User: The target is a gammaproteobacterial UMP kinase, possibly just one domain of it: MQTRLQRILLKLSGEALQGSEGFGIDASILDRMAQEIKELVELGIQVGVVIGGGNLFRGAGLAKAGMNRVVGDHMGMLATVMNGLAMRDALHRAYVNARLMSAIPLNGVCDTTAGQRRSACCATTA
The starting nanobody, numbered sequentially like the target, is: DVQLVESGGGLVQAGGSLRVSCAASGRLSSISRMGWFRQAPGKEREFVAAILWLVGVTYYADSVKGRFTISRDSAKNTVYLQMNSLKPEDTAVYYCAAREGFGGLRNIAASFYTYWGQGTQVTVSS

In silico complex, binder last:
Amino acid sequence: MQTRLQRILLKLSGEALQGSEGFGIDASILDRMAQEIKELVELGIQVGVVIGGGNLFRGAGLAKAGMNRVVGDHMGMLATVMNGLAMRDALHRAYVNARLMSAIPLNGVCDTTAGQRRSACCATTA
Amino acid sequence: DVQLVESGGGLVQAGGSLRVSCAASGRLSSISRMGWFRQAPGKEREFVAAILWLVGVTYYADSVKGRFTISRDSAKNTVYLQMNSLKPEDTAVYYCAAREGFGGLRNIAASFYTYWGQGTQVTVSS
């Protein structure tokens, strides 16, 4: 079979990381997701991952209480970065190379994405 | 352990559509993927489609590509098989199956699936 680079983008909700606590990041779920991604990488597939932040931050209640929308949007973007960092770490622990990029510059934490505003951050495998 | 219950089978005319469902319950933390198999009278059970449990990547038997779609509702722990452009050859008992474990190549053999439903009959009349 001729080798052709295959690329997919996984769009995952942050809530998929929650486990039984209904909030946050469940380590077992995170590690199981990393293993599913590893299987794809071992088939020669390049995998991009976008994860929402709803397990860590939901701005609707704060907006209703008067929070500025831009502040809430930034907090939501930071929540997606937190989930991206967790996923990159889980992938590294599974021996999958991964790079995390964020729309917000976060020097010393992750790289900055150029241009697209479809997500606050994206993790990609090598 | 894991229990799988199929529903939605029935009689449909050739060219028609039908959706079957599989509700999963029990210890779902051990599952890495779910799939659909089918068995026509006098034939061996054959692979139809599969989906990775957490990240949702899908793959299909050549005989159903473009006509069938596997999907999941993670909130309901339910997997669906949407069957369009049905042919009399699609007549079979459709089984939901779940596989444990990670790693290796994409594997379609029924022997690698640990848990099975009771099946739902799909009949396509000419």
């Amino acid at each position: 079979m001729q080798t052709r680079l295959q690329r997919i983008l996984l769009k995952l909700s942050g809530e998929a990381l929650q486990g039984s606590e209904g909030f946050g990041i469940d380590a077992s779920i995170l590690d199981r997701m990393a293993q599913e991604i590893k299987e794809l990488v071992e088939l020669g597939i390049q995998v991009g991952v976008v994860i929402g932040g709803g397990n860590l931050f939901r701005g609707a209640g704060l907006a209703k209480a008067g929070m500025n929308r831009v502040v809430g949007d930034h907090m939501g973007m930071l929540a997606t970065v937190m989930n991206g960092l967790a996923m990159r770490d889980a992938l590294h622990r599974a021996y999958v190379n991964a790079r995390l990029m964020s729309a917000i510059p976060l020097n010393g934490v992750c790289d900055t994405t150029a241009g697209q505003r479809r997500s606050a951050c994206c993790a990609t495998t090598a | 352990d894991v229990q799988l219950v199929e529903s939605g089978g029935g009689l449909v005319q050739a060219g028609g559509s039908l959706r079957v469902s599989c509700a999963a319950s029990g210890r779902l933390s051990s599952i890495s993927r779910m799939g659909w198999f089918r068995q026509a009278p006098g034939k061996e059970r054959e692979f139809v489609a599969a989906i990775l449990w957490l990240v949702g990547v899908t793959y299909y038997a050549d005989s159903v590509k473009g006509r069938f779609t596997i999907s999941r509702d993670s909130a309901k722990n339910t997997v669906y098989l949407q069957m369009n452009s049905l042919k009399p050859e699609d007549t079979a008992v459709y089984y939901c199956a779940a596989r444990e474990g990670f790693g290796g190549l994409r594997n379609i053999a029924a022997s690698f699936y640990t848990y099975w439903g009771q099946g739902t009959q799909v009949t396509v009349s000419s």

Model: All structures and binding outcomes here are computed predictions, not measurements.

User: What do the nanobody substitutions I31K, R33N and L54Y do together?

Model: In CDR1, Ile31 grazes the target's Arg32 and Arg33 forms a salt bridge with its Glu39. Leu54 in CDR2 rests on target Arg32, Met33 and Glu36. The mutant is expected to be a much weaker binder, so the starting design remains the current lead. No reliable pose emerges, though losing the salt bridge may contribute.

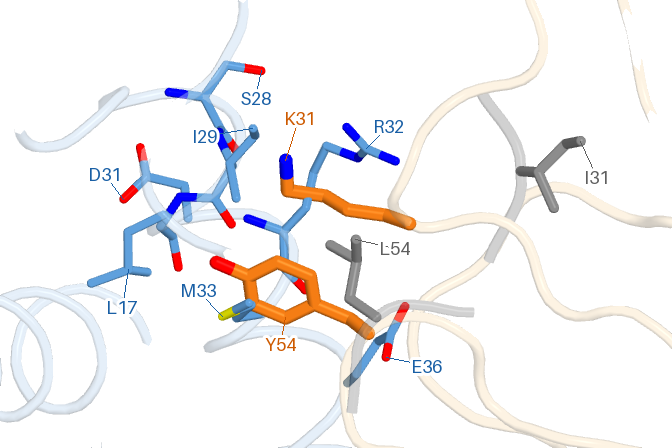
L54Y and I31K laid onto the earlier pose near target Arg32, Met33 and Glu36, with old side chains gray, new ones orange and target residues blue. These views use one predicted model apiece and draw its polar contacts as dashes; the text counts only contacts that most of the models share.

User: What about L52R and F102Y?

Model: Leu52 in CDR2 lies against the target's Glu36 and Leu40, and Phe102 in CDR3 against its Gln35. This pair is expected to help and becomes the current lead. Arg52 keeps the Leu40 contact and pairs with the acidic target residue Glu39, which Tyr102 also reaches. Either gain could be responsible.

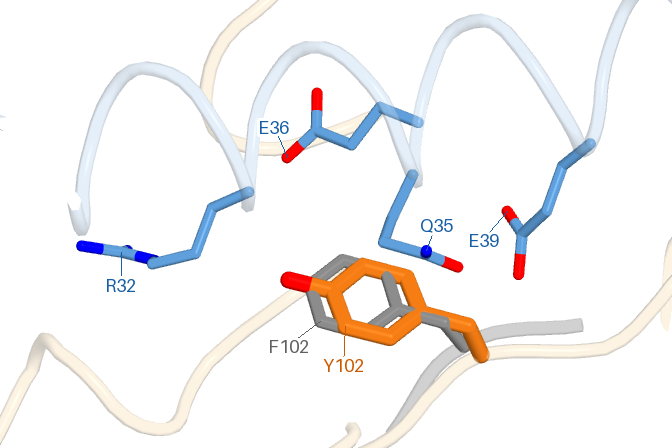
F102Y beside target Gln35 and Glu39.

User: And Y102F, L105Y and N107T?

Model: In CDR3, Tyr102 touches target Gln35 and Glu39, Leu105 brushes target Leu43, and Asn107 has no stable contact. The calculation strongly disfavors the mutant, and it is dropped. Without a trustworthy pose, no contact explains why.

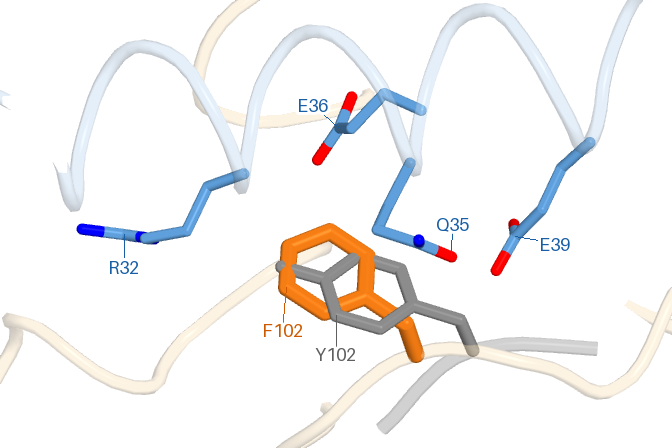
Y102F near target Gln35 and Glu39.

User: How about R52F, L105Y and R106M?

Model: Arg52 holds its salt bridge to target Glu39, while Leu105 and Arg106 meet target Leu43, the former only lightly. This is a better predicted binder and the new current lead. Phe52 covers the target's Glu36 and Leu40, and Met106 stays on Leu43. Tyr105 spreads across target Glu39, Glu42 and Leu43, hydrogen bonding to Glu42 and, through a backbone bond, to Glu39. A ring with a polar tip plausibly suits this partly greasy, partly acidic patch, although the three substitutions share the credit.

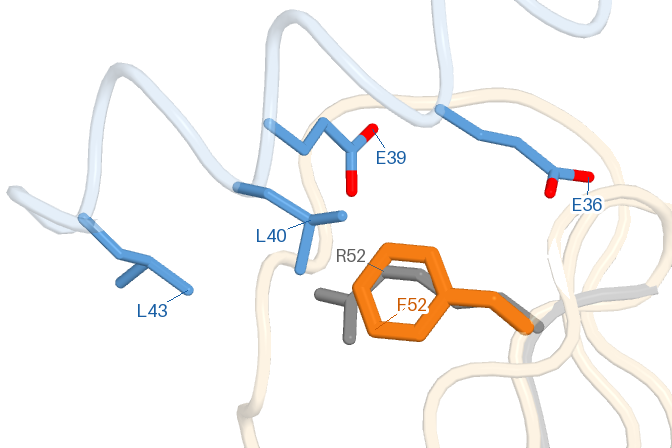
R52F among target Glu36, Glu39 and Leu40.

User: What happens with N107T and T114N?

Model: Neither Asn107 nor Thr114 in CDR3 touches the target consistently. The pair is expected to hurt badly and is not kept. The new residues make no lasting contact either, but Tyr105 loses its backbone bond to target Glu39, which gains a salt bridge with the nanobody's Arg99. That suggests an indirect change in loop shape.

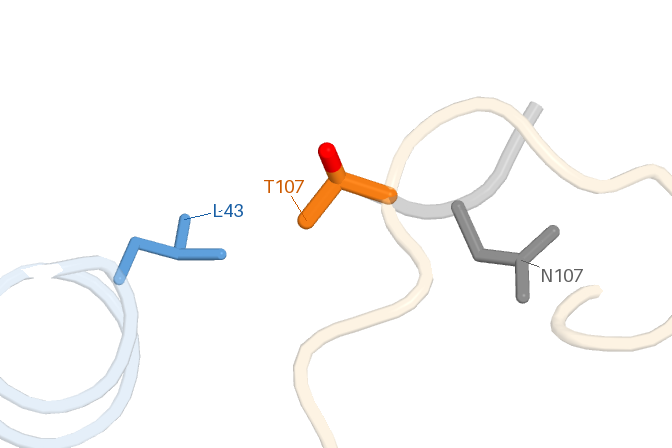
N107T with target Leu43.

User: And Y102F with N107T?

Model: Tyr102 sits on target Gln35 and Glu39, and Asn107 has no regular partner. The mutant is a far poorer predicted binder, leaving the current lead unchanged. Phe102 adds target Arg32, but the nanobody's Arg99 again engages Glu39 as Tyr105's backbone bond disappears. All three mutants with N107T fare badly, so Asn107 may support the loop, though it is never changed alone.

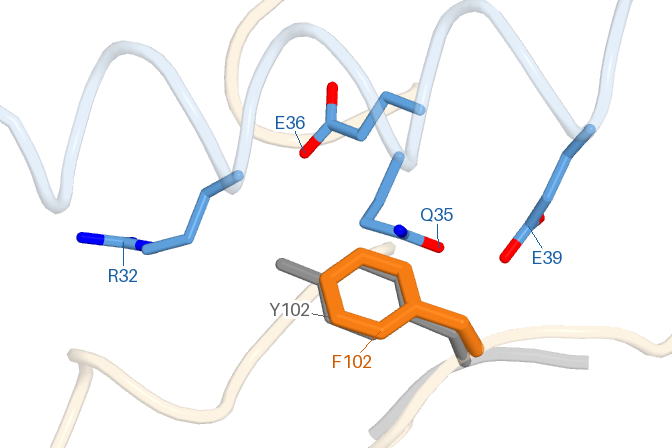
Y102F beside target Arg32, Gln35 and Glu39.

User: What about S32V, F52Y and G103K?

Model: The nanobody's Ser32 skims target Glu36, Phe52 covers Glu36 and Leu40, and Gly103 makes a backbone hydrogen bond to Glu39. Much weaker binding is expected, so these are discarded. Val32 presses on Glu36 and Tyr52 hydrogen bonds to Glu39, but Lys103 has no steady contact, and Tyr105 loses both its backbone bond and target Leu43. The CDR3 losses seem to outweigh the gains.

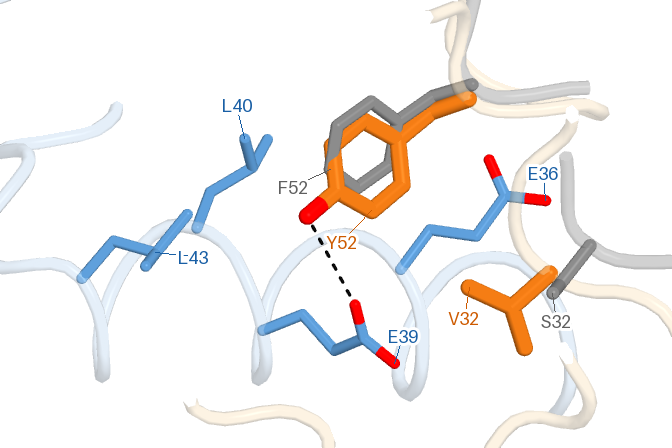
F52Y and S32V near target Glu36, Glu39 and Leu40.

User: How do R33I, L54M and Y102L fare?

Model: Arg33 pairs with target Glu39, Leu54 lies on target Arg32, Met33 and Glu36, and Tyr102 on Gln35 and Glu39. The set is heavily disfavored by the calculation and left behind. Met54 adds target Ile29, but Ile33 cannot form a salt bridge and Leu102 hardly reaches the target. Gly103 and Tyr105 lose their backbone bonds to Glu39, so the hold around that glutamate appears to unravel.

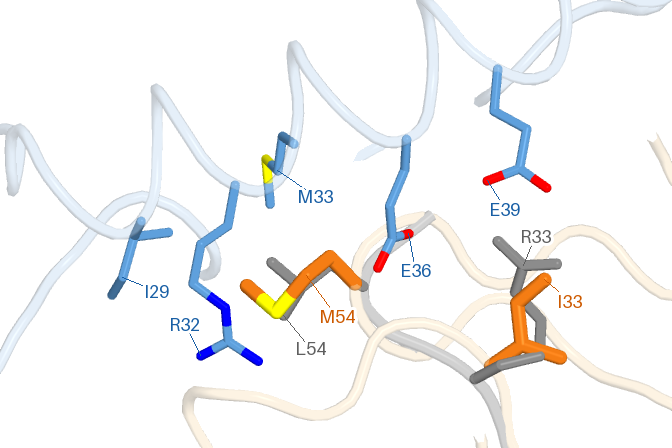
L54M and R33I with target Ile29, Met33 and Glu39.

User: And W53K, V57W and Y102L?

Model: In CDR2, Trp53 grazes target Arg32 and Glu36, and Val57 touches Leu40. Tyr102 meets target Gln35 and Glu39. These are expected to hurt greatly, and the current lead stands. Trp57 reaches the target's Ile8 and Ile45, but Lys53 puts a positive charge near its Arg32. Leu102 keeps only Gln35, and Tyr105 loses both hydrogen bonds. Repulsion and a loosened CDR3 could both matter.

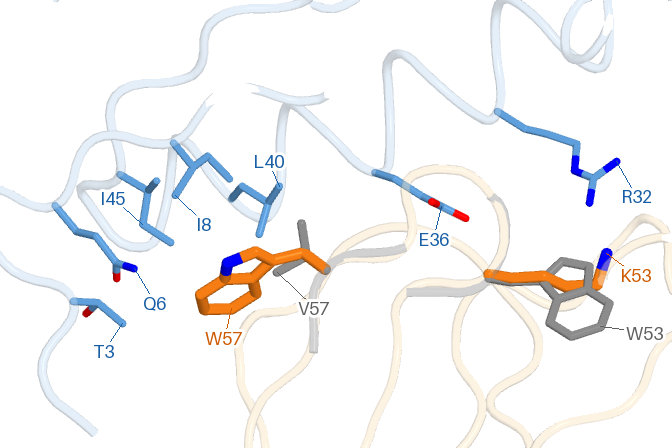
V57W and W53K with target Ile8, Arg32, Leu40 and Ile45.

User: What do S29D, G103I and Y105W do?

Model: Ser29 and Gly103 make backbone bonds to target Arg32 and Glu39, respectively, and Tyr105 spans Glu39, Glu42 and Leu43. The result is a far poorer predicted binder and is set aside. Asp29 and Ile103 preserve their bonds, but Trp105 merely brushes Leu43. Its larger ring, lacking the hydroxyl, probably fits this patch poorly.

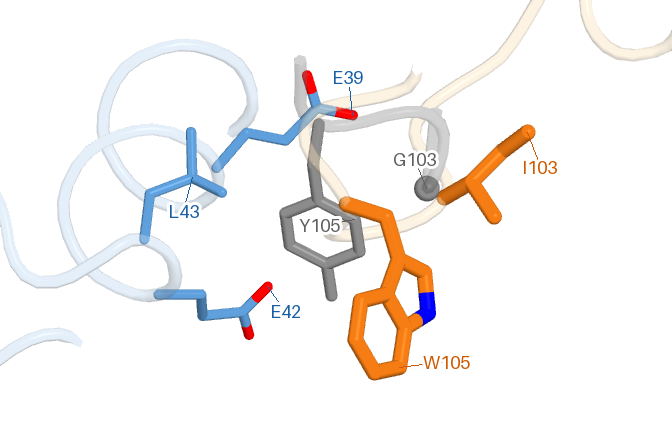
Y105W and G103I near target Glu39, Glu42 and Leu43.

User: What about R99K, Y102F and I108T?

Model: Arg99 and Ile108 in CDR3 have no steady target partners, while Tyr102 touches target Gln35 and Glu39. The calculation favors this mutant, which becomes the current lead. Phe102 now rests on target Arg32 and Gln35, and Lys99 and Thr108 make no stable contact. The contacts do not clearly explain the gain, but Y102F is evidently tolerated here, adding to the suspicion on N107T.

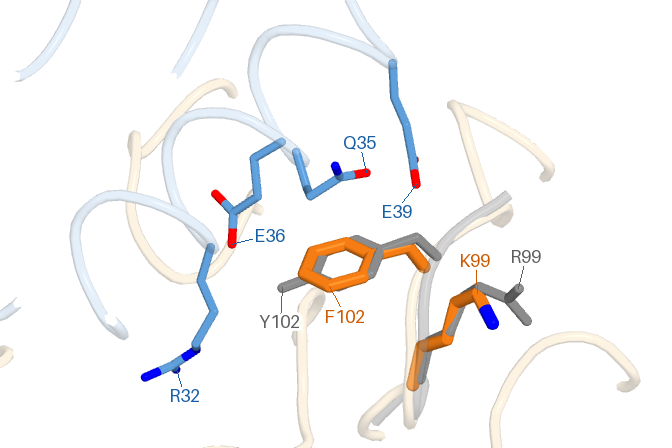
Y102F beside target Arg32 and Gln35.

User: And F52W, F102W and G103N?

Model: Phe52 covers target Glu36 and Leu40, Phe102 covers Arg32 and Gln35, and Gly103 has its backbone bond to Glu39. This is expected to be a much weaker binder and is not carried forward. Both tryptophans touch more of the target and Asn103 keeps the bond, yet Tyr105 comes off Glu39 and the nanobody's Val55 leaves target Ile37. The added bulk may displace neighboring contacts.

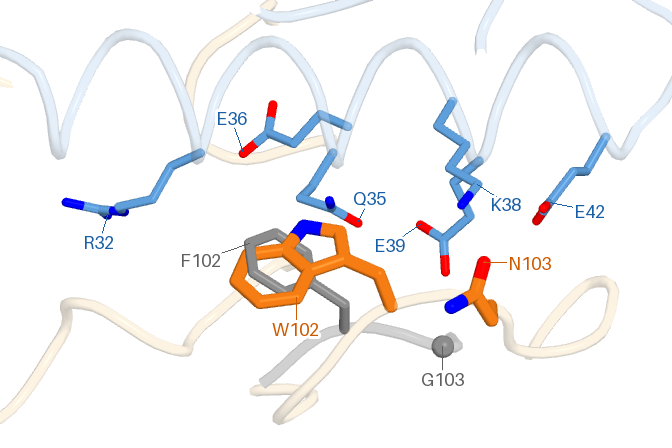
F102W and G103N near target Arg32, Gln35 and Glu39.

User: How about L54W, G104Y and Y105L?

Model: Leu54 lies on target Arg32, Met33 and Glu36, Gly104 skims Glu39, and Tyr105 spans Glu39, Glu42 and Leu43. The calculation strongly disfavors them, so the current lead stays. Trp54 adds target Ile29, but Tyr104 finds no steady partner and Leu105 retains only Leu43. Losing the tyrosine's hydrogen bonds is a likely cost.

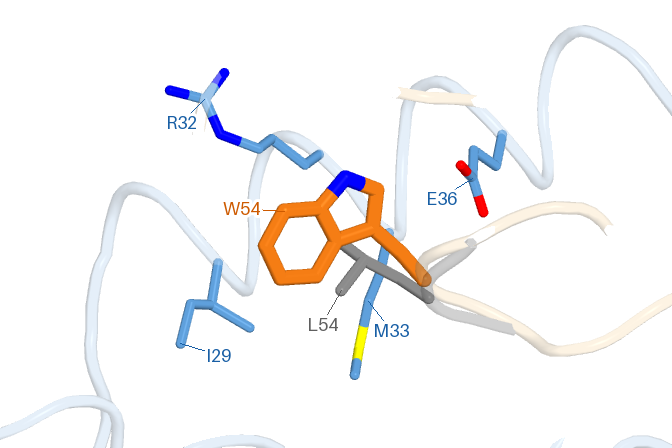
L54W with target Ile29, Arg32, Met33 and Glu36.

User: What happens with F52L, Y105L and M106R?

Model: Phe52 touches target Glu36 and Leu40, Tyr105 bonds to Glu39 and Glu42, and Met106 rests on Leu43. Restoring the starting residues here is expected to hurt, and the mutant is dropped. Leu52 keeps the same partners and Arg106 bonds to the backbone of target Leu43. However, Leu105 packs without hydrogen bonding and the nanobody's Arg33 loses its salt bridge, so weaker polar anchoring may be the cause.

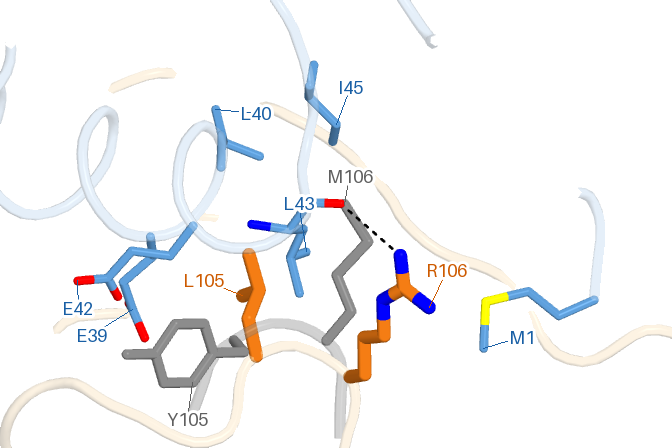
Y105L and M106R near target Glu39, Leu40 and Leu43.

User: And just Y105L and M106R?

Model: The same Tyr105 and Met106 contacts are at stake, with Phe52 retained. This is a far poorer predicted binder than the current lead, which stays. Leu105 touches target Glu42 and Leu43 without hydrogen bonds, and Arg106 only grazes Leu43. Since the version with Leu52 suffers less, phenylalanine is not always preferable at 52, and its value may depend on these CDR3 residues.

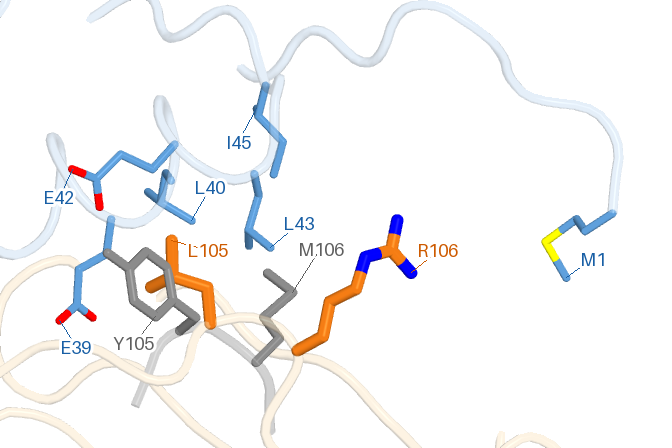
Y105L and M106R near target Glu42 and Leu43.

User: What about I31M, L54R and F102I?

Model: Ile31 brushes target Arg32, Leu54 lies on Arg32, Met33 and Glu36, and Phe102 on Arg32 and Gln35. Weaker binding is expected, so these are not kept. Met31 skims Glu36 and Arg54 keeps the leucine's partners, but Ile102 loses Arg32 and the nanobody's Val55 leaves target Met33. Thinner packing is a plausible reason.

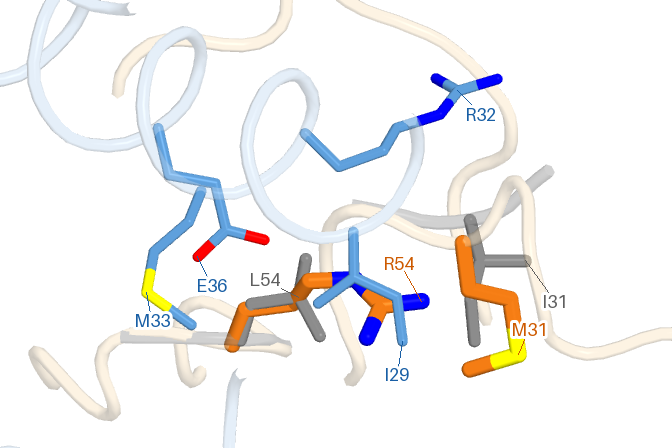
L54R and I31M near target Arg32, Met33 and Glu36.

User: And G104R with Y105R?

Model: Gly104 lightly touches target Glu39, and Tyr105 spans Glu39, Glu42 and Leu43. The pair is expected to hurt severely and is discarded. Despite the nearby glutamates, both arginines only graze the target and neither forms a salt bridge. Opposite charge apparently cannot replace the tyrosine's fit.

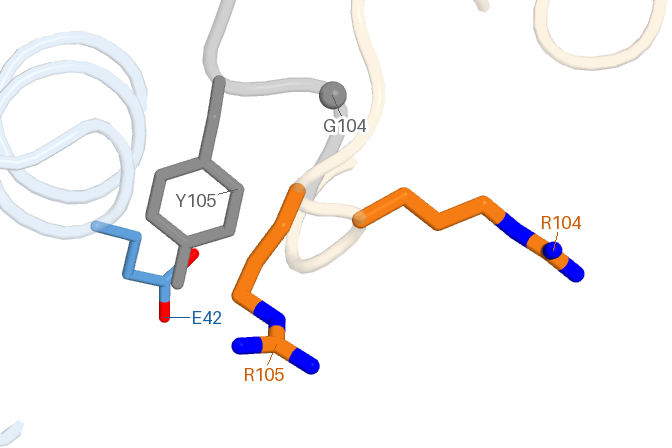
Y105R and G104R near target Glu42, with the old binder laid onto the new pose.

User: Which design is best overall, and what does this target want?

Model: The best is the current lead, carrying L52F, R99K, L105Y, R106M and I108T relative to the start. It is a far better predicted binder, with a confidently modelled interface: DVQLVESGGGLVQAGGSLRVSCAASGRLSSISRMGWFRQAPGKEREFVAAIFWLVGVTYYADSVKGRFTISRDSAKNTVYLQMNSLKPEDTAVYYCAAKEGFGGYMNTAASFYTYWGQGTQVTVSS

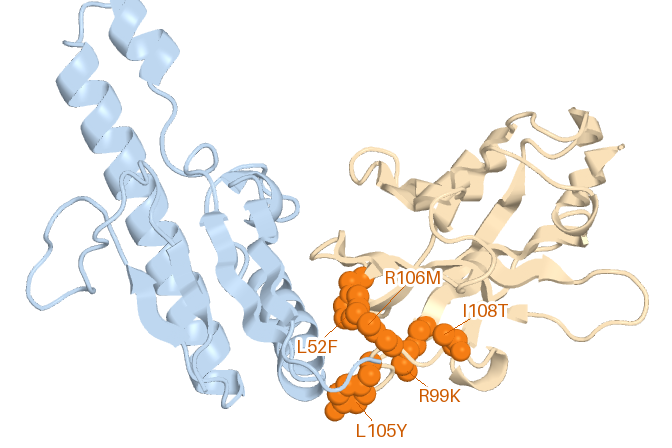
The final complex, with the target pale blue, the nanobody pale orange and side chains differing from the start as orange spheres.

The predictions favor a binder that covers the target's helical face from Arg32 to Leu43. In CDR2, they favor hydrophobic side chains: Phe52 and Val57 on target Leu40, Leu54 on Met33, and Val55 on Leu10, Met33 and Ile37, with backbone bonds from 54 and 55 to Glu36. Target Arg32 takes a backbone bond from the nanobody's Ser29 and, with Gln35, supports an aromatic ring at 102, either phenylalanine or, mainly on Gln35, tyrosine.

Target Glu39 is the polar hub, held by the nanobody's Arg33 and by backbone bonds with Gly103 and Tyr105. Tyrosine is the favored residue at 105, bonding to target Glu42 and sharing Leu43 with the nonpolar Met106.

The calculation disfavors mutants that replace Tyr105, Arg33 or Asn107, enlarge Gly103 or Gly104, put an aliphatic residue at 102, or bring lysine near target Arg32. These substitutions all come in groups, so individual blame is uncertain, but extra contacts elsewhere are never predicted to make up for losing Tyr105's backbone bond to Glu39.